Biochemist: The target is a PepSY domain-containing protein from Hyphomicrobiales: MEGTMRIFRLAVLLPLAPVFVSPASAQATAADIVAAHIRSQGYPCDAPQAAKRDSRASRPDEQVWVLTCANARYRVRLVPDMAAAVEQIH

The starting design is an 88-residue minibinder: MSREEIIEELTDTLELLEAIMKASGNMSEKDYHDFFIASAKSVRGILPGSEETERVVEELAKSGLSAKEKHMALKKYSKEVRERLKRQ

Co-folded model of the target and the binder:
Amino acid sequence: MEGTMRIFRLAVLLPLAPVFVSPASAQATAADIVAAHIRSQGYPCDAPQAAKRDSRASRPDEQVWVLTCANARYRVRLVPDMAAAVEQIH
Amino acid sequence: MSREEIIEELTDTLELLEAIMKASGNMSEKDYHDFFIASAKSVRGILPGSEETERVVEELAKSGLSAKEKHMALKKYSKEVRERLKRQ
């Protein structure tokens, strides 16, 4: 009970078996992140498939991603302190 | 995947997460939860077979922390892993 380290150690000891494991791919996993973001802005994205950074259009503070969903394809520009600029390109 | 590629993938993921957080404005608890789930999926995909990563994700998911706190903790963990890989 004493000390914060004991509480944190208990939390580390609980690896439980039934976990949904997704296939590993950096572009597929980025798709889930970008899709969650545009969905929060009201853009539908069914079954996010891939997200690829557009290096030619991106800047350090303005990343551009092309997100491919089953229902649509989006160009997403992330601008600080603004809602993302989302353009459906299909 | 090489160690250098893993470092690059973690860096890209961290930059994307940071860019979205800066771009989002006010996010609901549900929005943060969805981000945590997506981020956890991404980090597990970059570090397949890492028991440490699986434990961290599961512990955060089961914790009483807010969704924002879970997300921030996962981000911190990802930064620590990247730094460890760079120093190996």
């Amino acid at each position: 009970m004493e000390g914060t380290m004991r509480i944190f150690r208990l939390a580390v000891l609980l690896p439980l078996a039934p976990v949904f494991v997704s296939p590993a791919s950096a572009q597929a996993t980025a798709a889930d992140i970008v899709a969650a973001h545009i969905r929060s802005q009201g853009y539908p994205c069914d079954a996010p498939q891939a997200a690829k950074r557009d290096s030619r259009a991106s800047r350090p503070d303005e990343q551009v991603w092309v997100l491919t969903c089953a229902n649509a394809r989006y160009r997403v520009r992330l601008v600080p302190d603004m809602a993302a600029a989302v353009e459906q390109i299909h | 995947m090489s160690r250098e590629e893993i470092i690059e993938e973690l860096t890209d993921t961290l930059e994307l997460l940071e860019a979205i957080m800066k771009a989002s404005g006010n996010m609901s608890e549900k929005d943060y939860h969805d981000f945590f789930i997506a981020s956890a999926k991404s980090v597990r995909g970059i570090l397949p077979g890492s028991e440490e990563t699986e434990r961290v994700v599961e512990e955060l998911a089961k914790s009483g922390l807010s969704a924002k706190e879970k997300h921030m903790a996962l981000k911190k963990y990802s930064k620590e892993v990247r730094e460890r890989l760079k120093r190996q």

Where do they meet?

Structural biologist: Binder helices 1 and 2 lie against a target helix bearing T29, D32, I33 and H37. Helix 1 also reaches the target's strand residues Q63, W65 and L78 and the loop around D81. All structures and outcomes here are computer predictions, not measurements.

Biochemist: Does E58Y in the binder hurt binding?

Structural biologist: No, predicted binding is essentially unchanged. Neither glutamate nor tyrosine at this helix 3 position keeps a contact with the target. The start remains the running best.

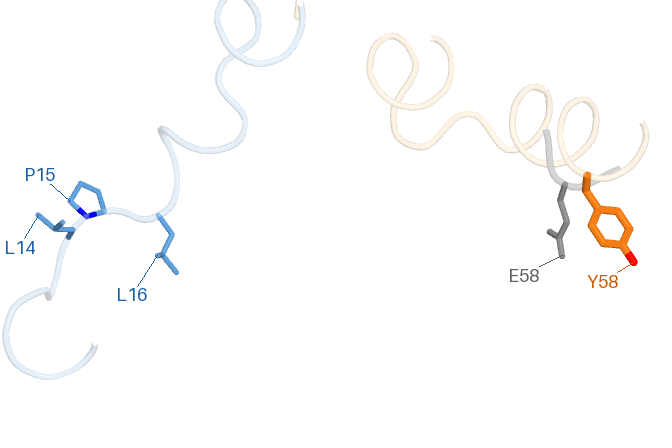
E58Y with target L14, P15 and L16, showing the old side chain in gray, the new in orange and target residues in blue. Throughout, dashed lines are the polar contacts of just the one model drawn; the text follows the consensus of the predictions, so the two can differ.

Biochemist: Good or bad for binding: A19L with I20W?

Structural biologist: Bad, by prediction. In helix 1, A19 rests against target Q63 and L78, and I20 against I33, H37 and L78. The changed binder has no reliable placement. Crowding seems likely, though either change could be responsible.

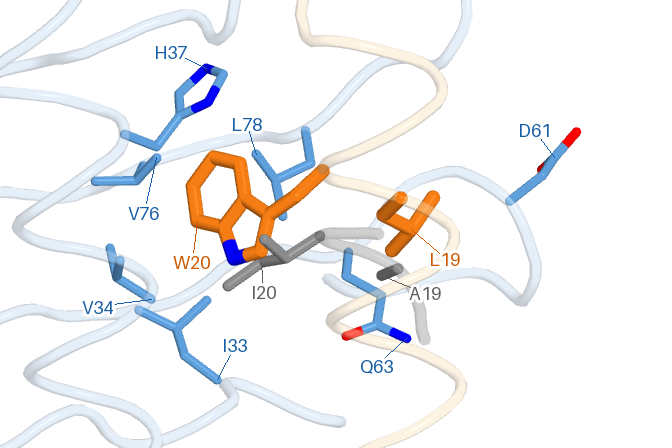
A19L and I20W with target I33, H37, Q63 and L78.

Biochemist: Should R55Y be avoided?

Structural biologist: Not necessarily; it's predicted to be neutral, and isn't kept. This helix 3 position has no lasting target contact before or after.

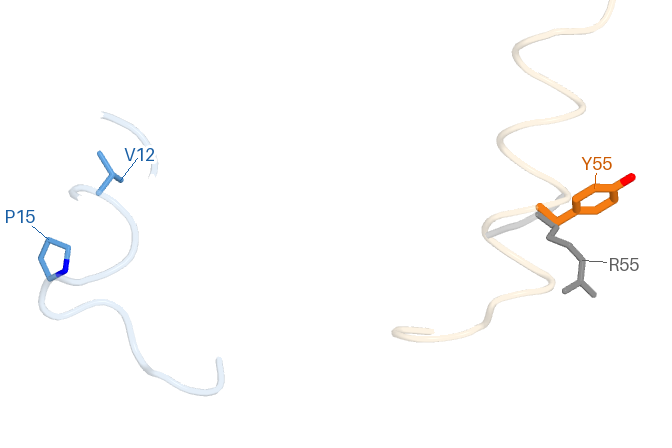
R55Y with target V12 and P15.

Biochemist: Before I order E15R with E58T, does the pair hurt binding?

Structural biologist: No, it's modelled as essentially neutral. On helix 1, E15 has a backbone hydrogen bond with target Q63. Arginine leans on Q63 instead, near the like charge of target R53, and the binder shifts. Position 58 stays uninvolved, and neither change is kept.

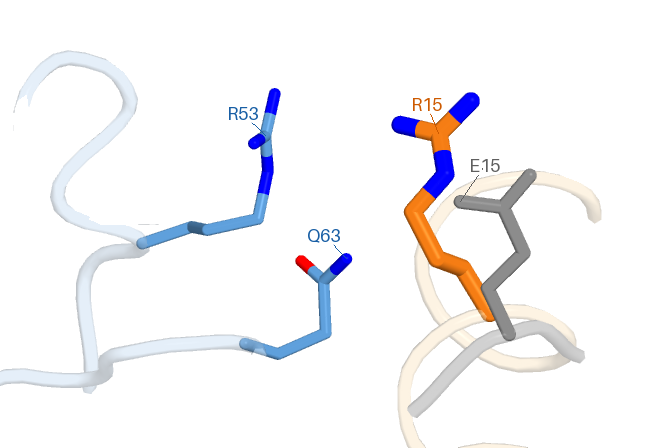
E15R with target R53 and Q63.

Biochemist: Does E15Y with A23E hurt binding?

Structural biologist: No, computed binding is about level. Y15 keeps the backbone bond and lies against target Q63. Further along helix 1, A23 only grazes the target loop, whereas glutamate hydrogen-bonds to target H37 and the A84 backbone. Binder I20 loses target I33. The added contacts bring no net gain, so the start stands.

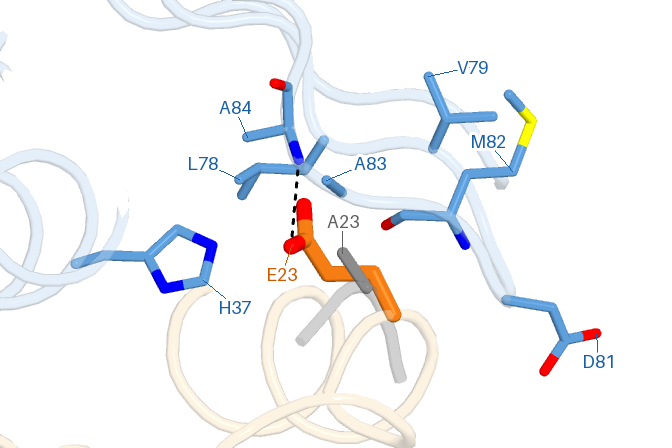
A23E with target H37, A83 and A84.

Biochemist: Good or bad: D12E?

Structural biologist: Good, with a large predicted gain. D12 on helix 1 has no steady partner, while glutamate, one carbon longer, reaches target W65. Binder K22 gains target P80, though L16 and I20 lose target A30 and I33, respectively. Reach might matter, or simply removing aspartate, a poor helix former. This becomes the running best.

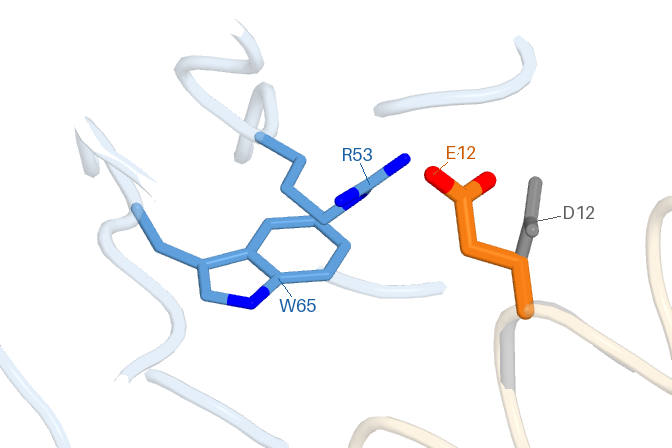
D12E with target R53 and W65, the old binder overlaid on the new pose.

Biochemist: Should E15Y alone be avoided on this design?

Structural biologist: Yes, predicted binding drops sharply. Tyrosine keeps the backbone bond and lies against target R53 and Q63, but binder E12 loses target W65 and A23 loses target L78. It is tolerated alongside D12 and A23E, so its effect apparently depends on the surrounding binder sequence.

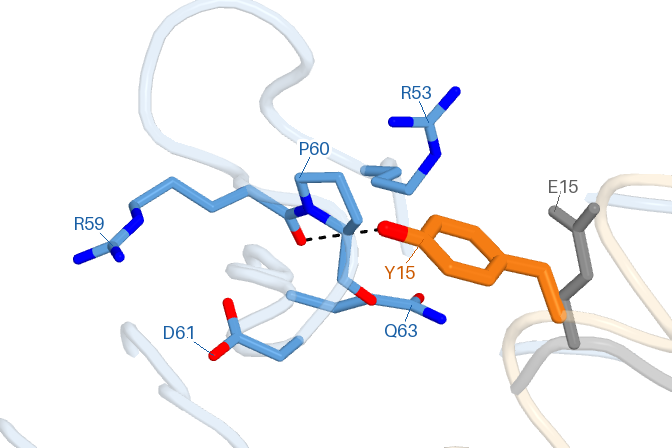
E15Y with target R53, D61 and Q63.

Biochemist: Before E9L goes on the order sheet, does it hurt?

Structural biologist: Yes, modelled binding suffers. Both side chains touch target A26 from helix 1, and binder P48 gains target V21, so the contacts don't explain the loss.

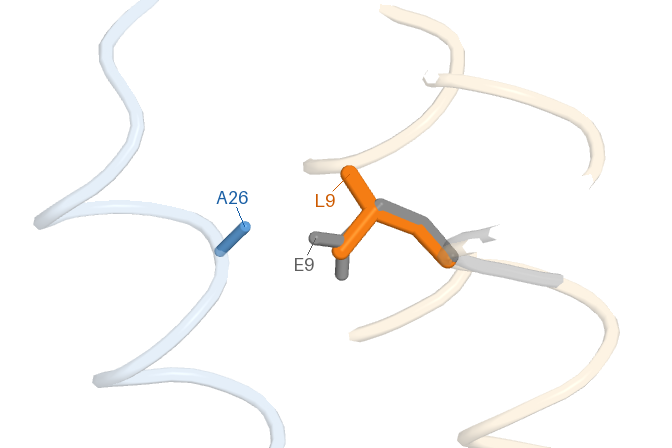
E9L with target A26, the old binder overlaid on the new pose.

Biochemist: Does T13I hurt binding?

Structural biologist: No, it's predicted to help. Threonine on helix 1 only brushes target I33, whereas isoleucine settles against A30 and I33. A larger, nonpolar side chain plausibly suits that hydrophobic patch. T13I joins D12E in the running best.

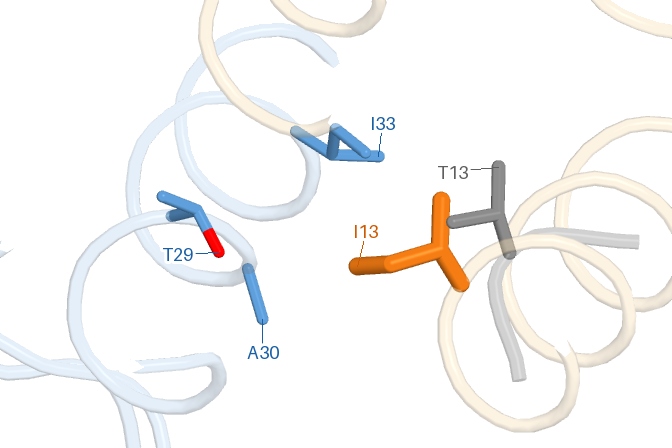
T13I with target T29, A30 and I33.

Biochemist: Good or bad: K41F?

Structural biologist: Bad, with a large predicted loss. K41 on helix 2 forms a salt bridge with target D32, while phenylalanine finds no stable partner. The binder shifts, and its S42 lets go of target T29. Leaving that aspartate without a positive partner probably contributes.

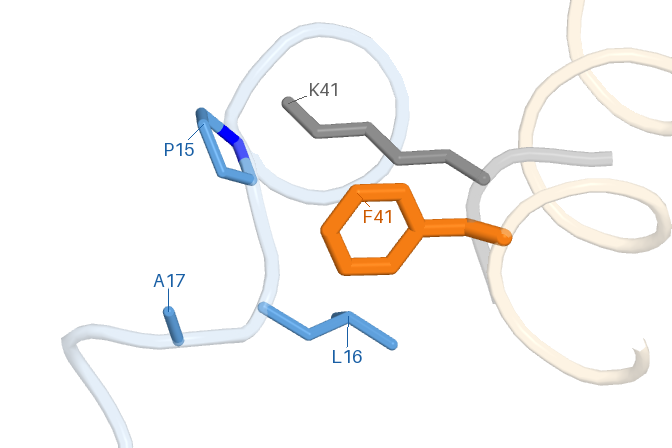
K41F with target P15, L16 and A17, the old binder overlaid on the new pose.

Biochemist: Should F35L be avoided?

Structural biologist: Not necessarily; it's computed to be neutral. F35 on helix 2 spans target I33, A36 and H37, while leucine hardly reaches I33. The ring's contacts seem dispensable, though the running best retains it.

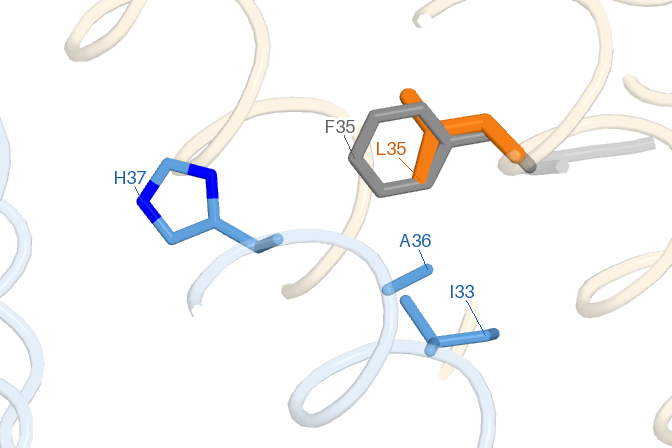
F35L with target I33, A36 and H37.

Biochemist: Before I order D34M with A38K, do they hurt?

Structural biologist: Yes, predicted binding suffers badly. On helix 2, methionine meets target A36, which D34 only skims. A38 sits against target D32 and I33; lysine bridges to D32 but gives up I33. The binder shifts, its K41 stops packing against D32, and its S42 loses the bond to target T29. A new salt bridge may not repay that disruption, though neither change is isolated.

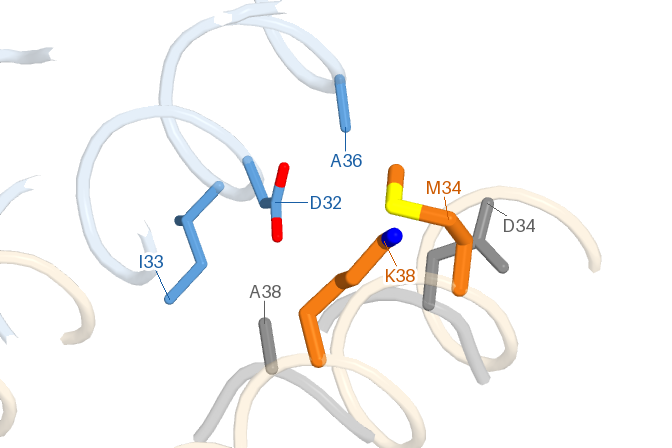
D34M and A38K with target D32, I33 and A36.

Biochemist: Does L16E hurt binding?

Structural biologist: Yes, severely, in the prediction. L16 on helix 1 nestles among target I33, V34 and W65. With glutamate, no dependable bound arrangement emerges, presumably because burying a charge among nonpolar groups is costly.

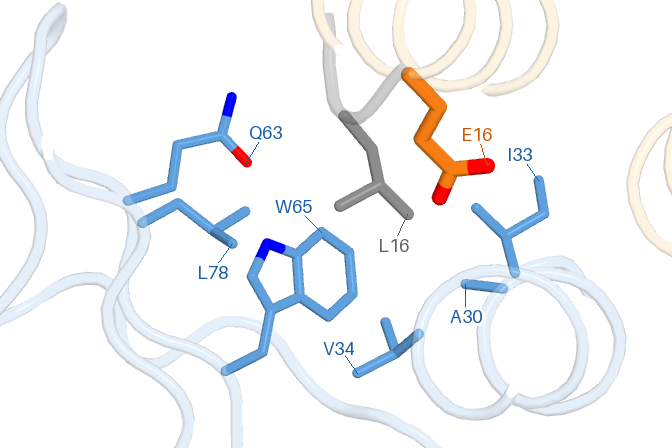
L16E overlaid on the earlier design's pose, with target I33, V34 and W65.

Biochemist: Good or bad: A38R with S42T?

Structural biologist: Bad, and expected binding falls steeply. A38 lies against target D32 and I33, and S42 hydrogen-bonds to the target's T29 backbone. This design can't be placed with confidence. Helix 2 may lack room for the added bulk, but the two effects can't be separated.

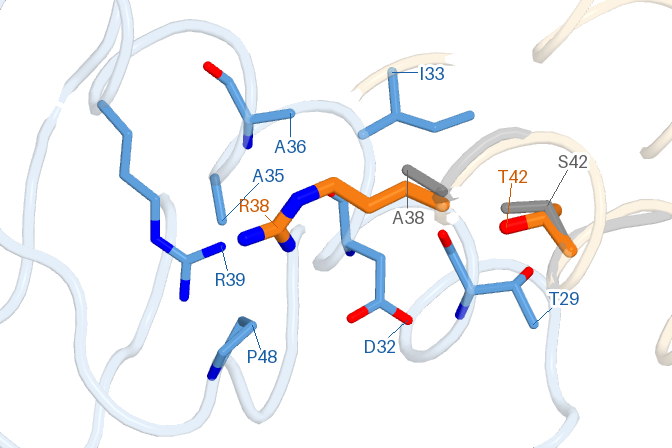
A38R and S42T overlaid on the earlier design's pose, with target T29, D32 and I33.

Biochemist: Should D31Q with G45K be avoided?

Structural biologist: No, the pair boosts predicted binding. On helix 2, position 31 grazes target S40 either way. G45 makes little contact, but lysine lies along target T29, hydrogen-bonds to the A28 backbone and takes over the D32 salt bridge from binder K41. Binder E9 gains a hydrogen bond to T29, while S42 stops packing there. The contacts suggest K45 matters, without isolating it. Both changes enter the running best.

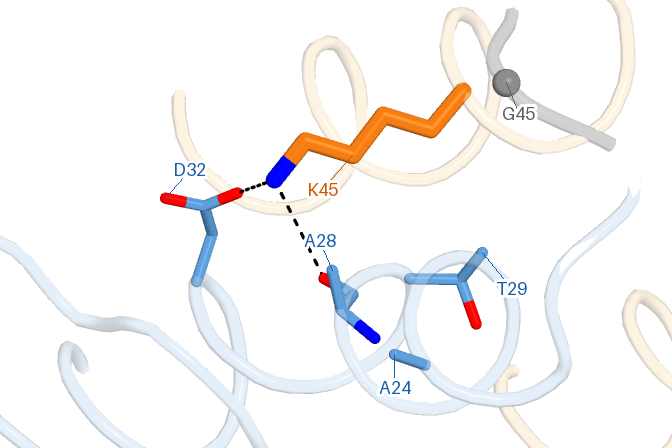
G45K with target A28, T29 and D32.

Biochemist: Before I order A23S with M72E, do they hurt?

Structural biologist: No, they're essentially neutral by prediction. Serine hydrogen-bonds to the backbone of target V79 and M82, which alanine only brushes. Position 72 on helix 4 stays out of the interface. The new bonds may merely replace bonds to water, and neither change is kept.

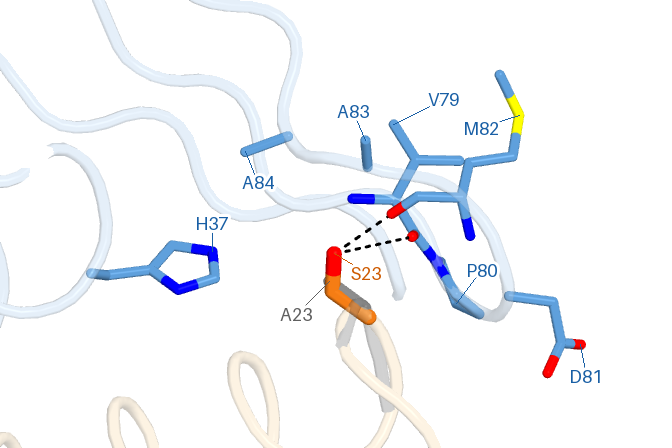
A23S with target V79, P80, D81 and M82.

Biochemist: Does A19Y with K22W hurt binding?

Structural biologist: Yes, modelled binding is far weaker. Tyrosine adds hydrogen bonds to the backbone of target D61 and E62. Tryptophan still touches target P80, but K22's backbone-to-backbone bond with D81 disappears. Binder E15 also loses its bond to target Q63, and I20 its contact with L78. Together, the large rings may unseat helix 1.

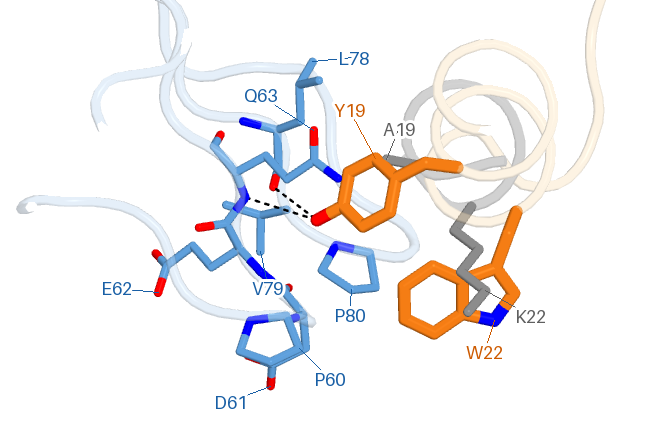
A19Y and K22W with target D61, E62, Q63, L78 and P80.

Biochemist: Good or bad: E12S?

Structural biologist: Neither, in the prediction, so E12 stays. Serine scarcely reaches target W65, yet does about as well as glutamate resting against it. The D12E gain may therefore owe more to removing aspartate than to touching W65.

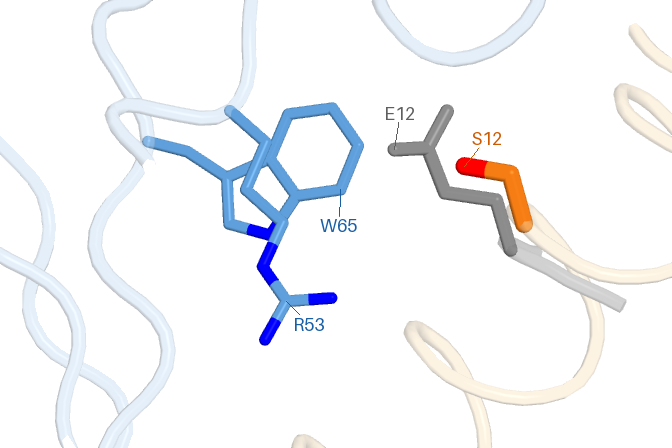
E12S with target R53 and W65.

Biochemist: Which design ranks highest overall?

Structural biologist: The one carrying D12E, T13I, D31Q and G45K, with a confidently modelled interface and far better predicted binding than the start: MSREEIIEELTEILELLEAIMKASGNMSEKQYHDFFIASAKSVRKILPGSEETERVVEELAKSGLSAKEKHMALKKYSKEVRERLKRQ

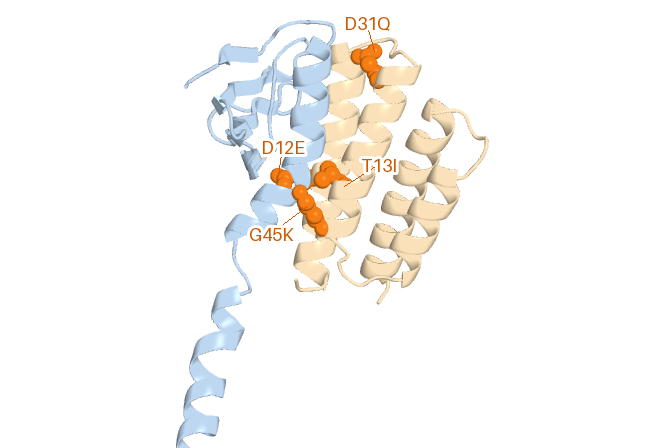
The final complex, with the target pale blue, the binder pale orange and side chains differing from the start as orange spheres.

Biochemist: So what does this target want from a binder?

Structural biologist: The predictions favor a nonpolar face on helix 1, with I13, L16, L17, A19 and I20 covering the target's I33, V34, W65 and L78. Around it, they favor glutamate over leucine at binder position 9, glutamate or serine over aspartate at 12, and intact backbone bonds from E15 and K22 to target Q63 and D81.

On helix 2, they favor small residues at 38 and 42, with lysines at 41 and 45 beside target D32. Position 35 accepts phenylalanine or leucine, and designs with extra hydrogen bonds at helix 1 position 23 gain nothing overall.

They argue against glutamate at binder position 16, phenylalanine at 41, and tyrosine at 15 alongside E12. Bulk at 19, 20, 22 or 38 also looks risky, though that evidence comes only from paired changes.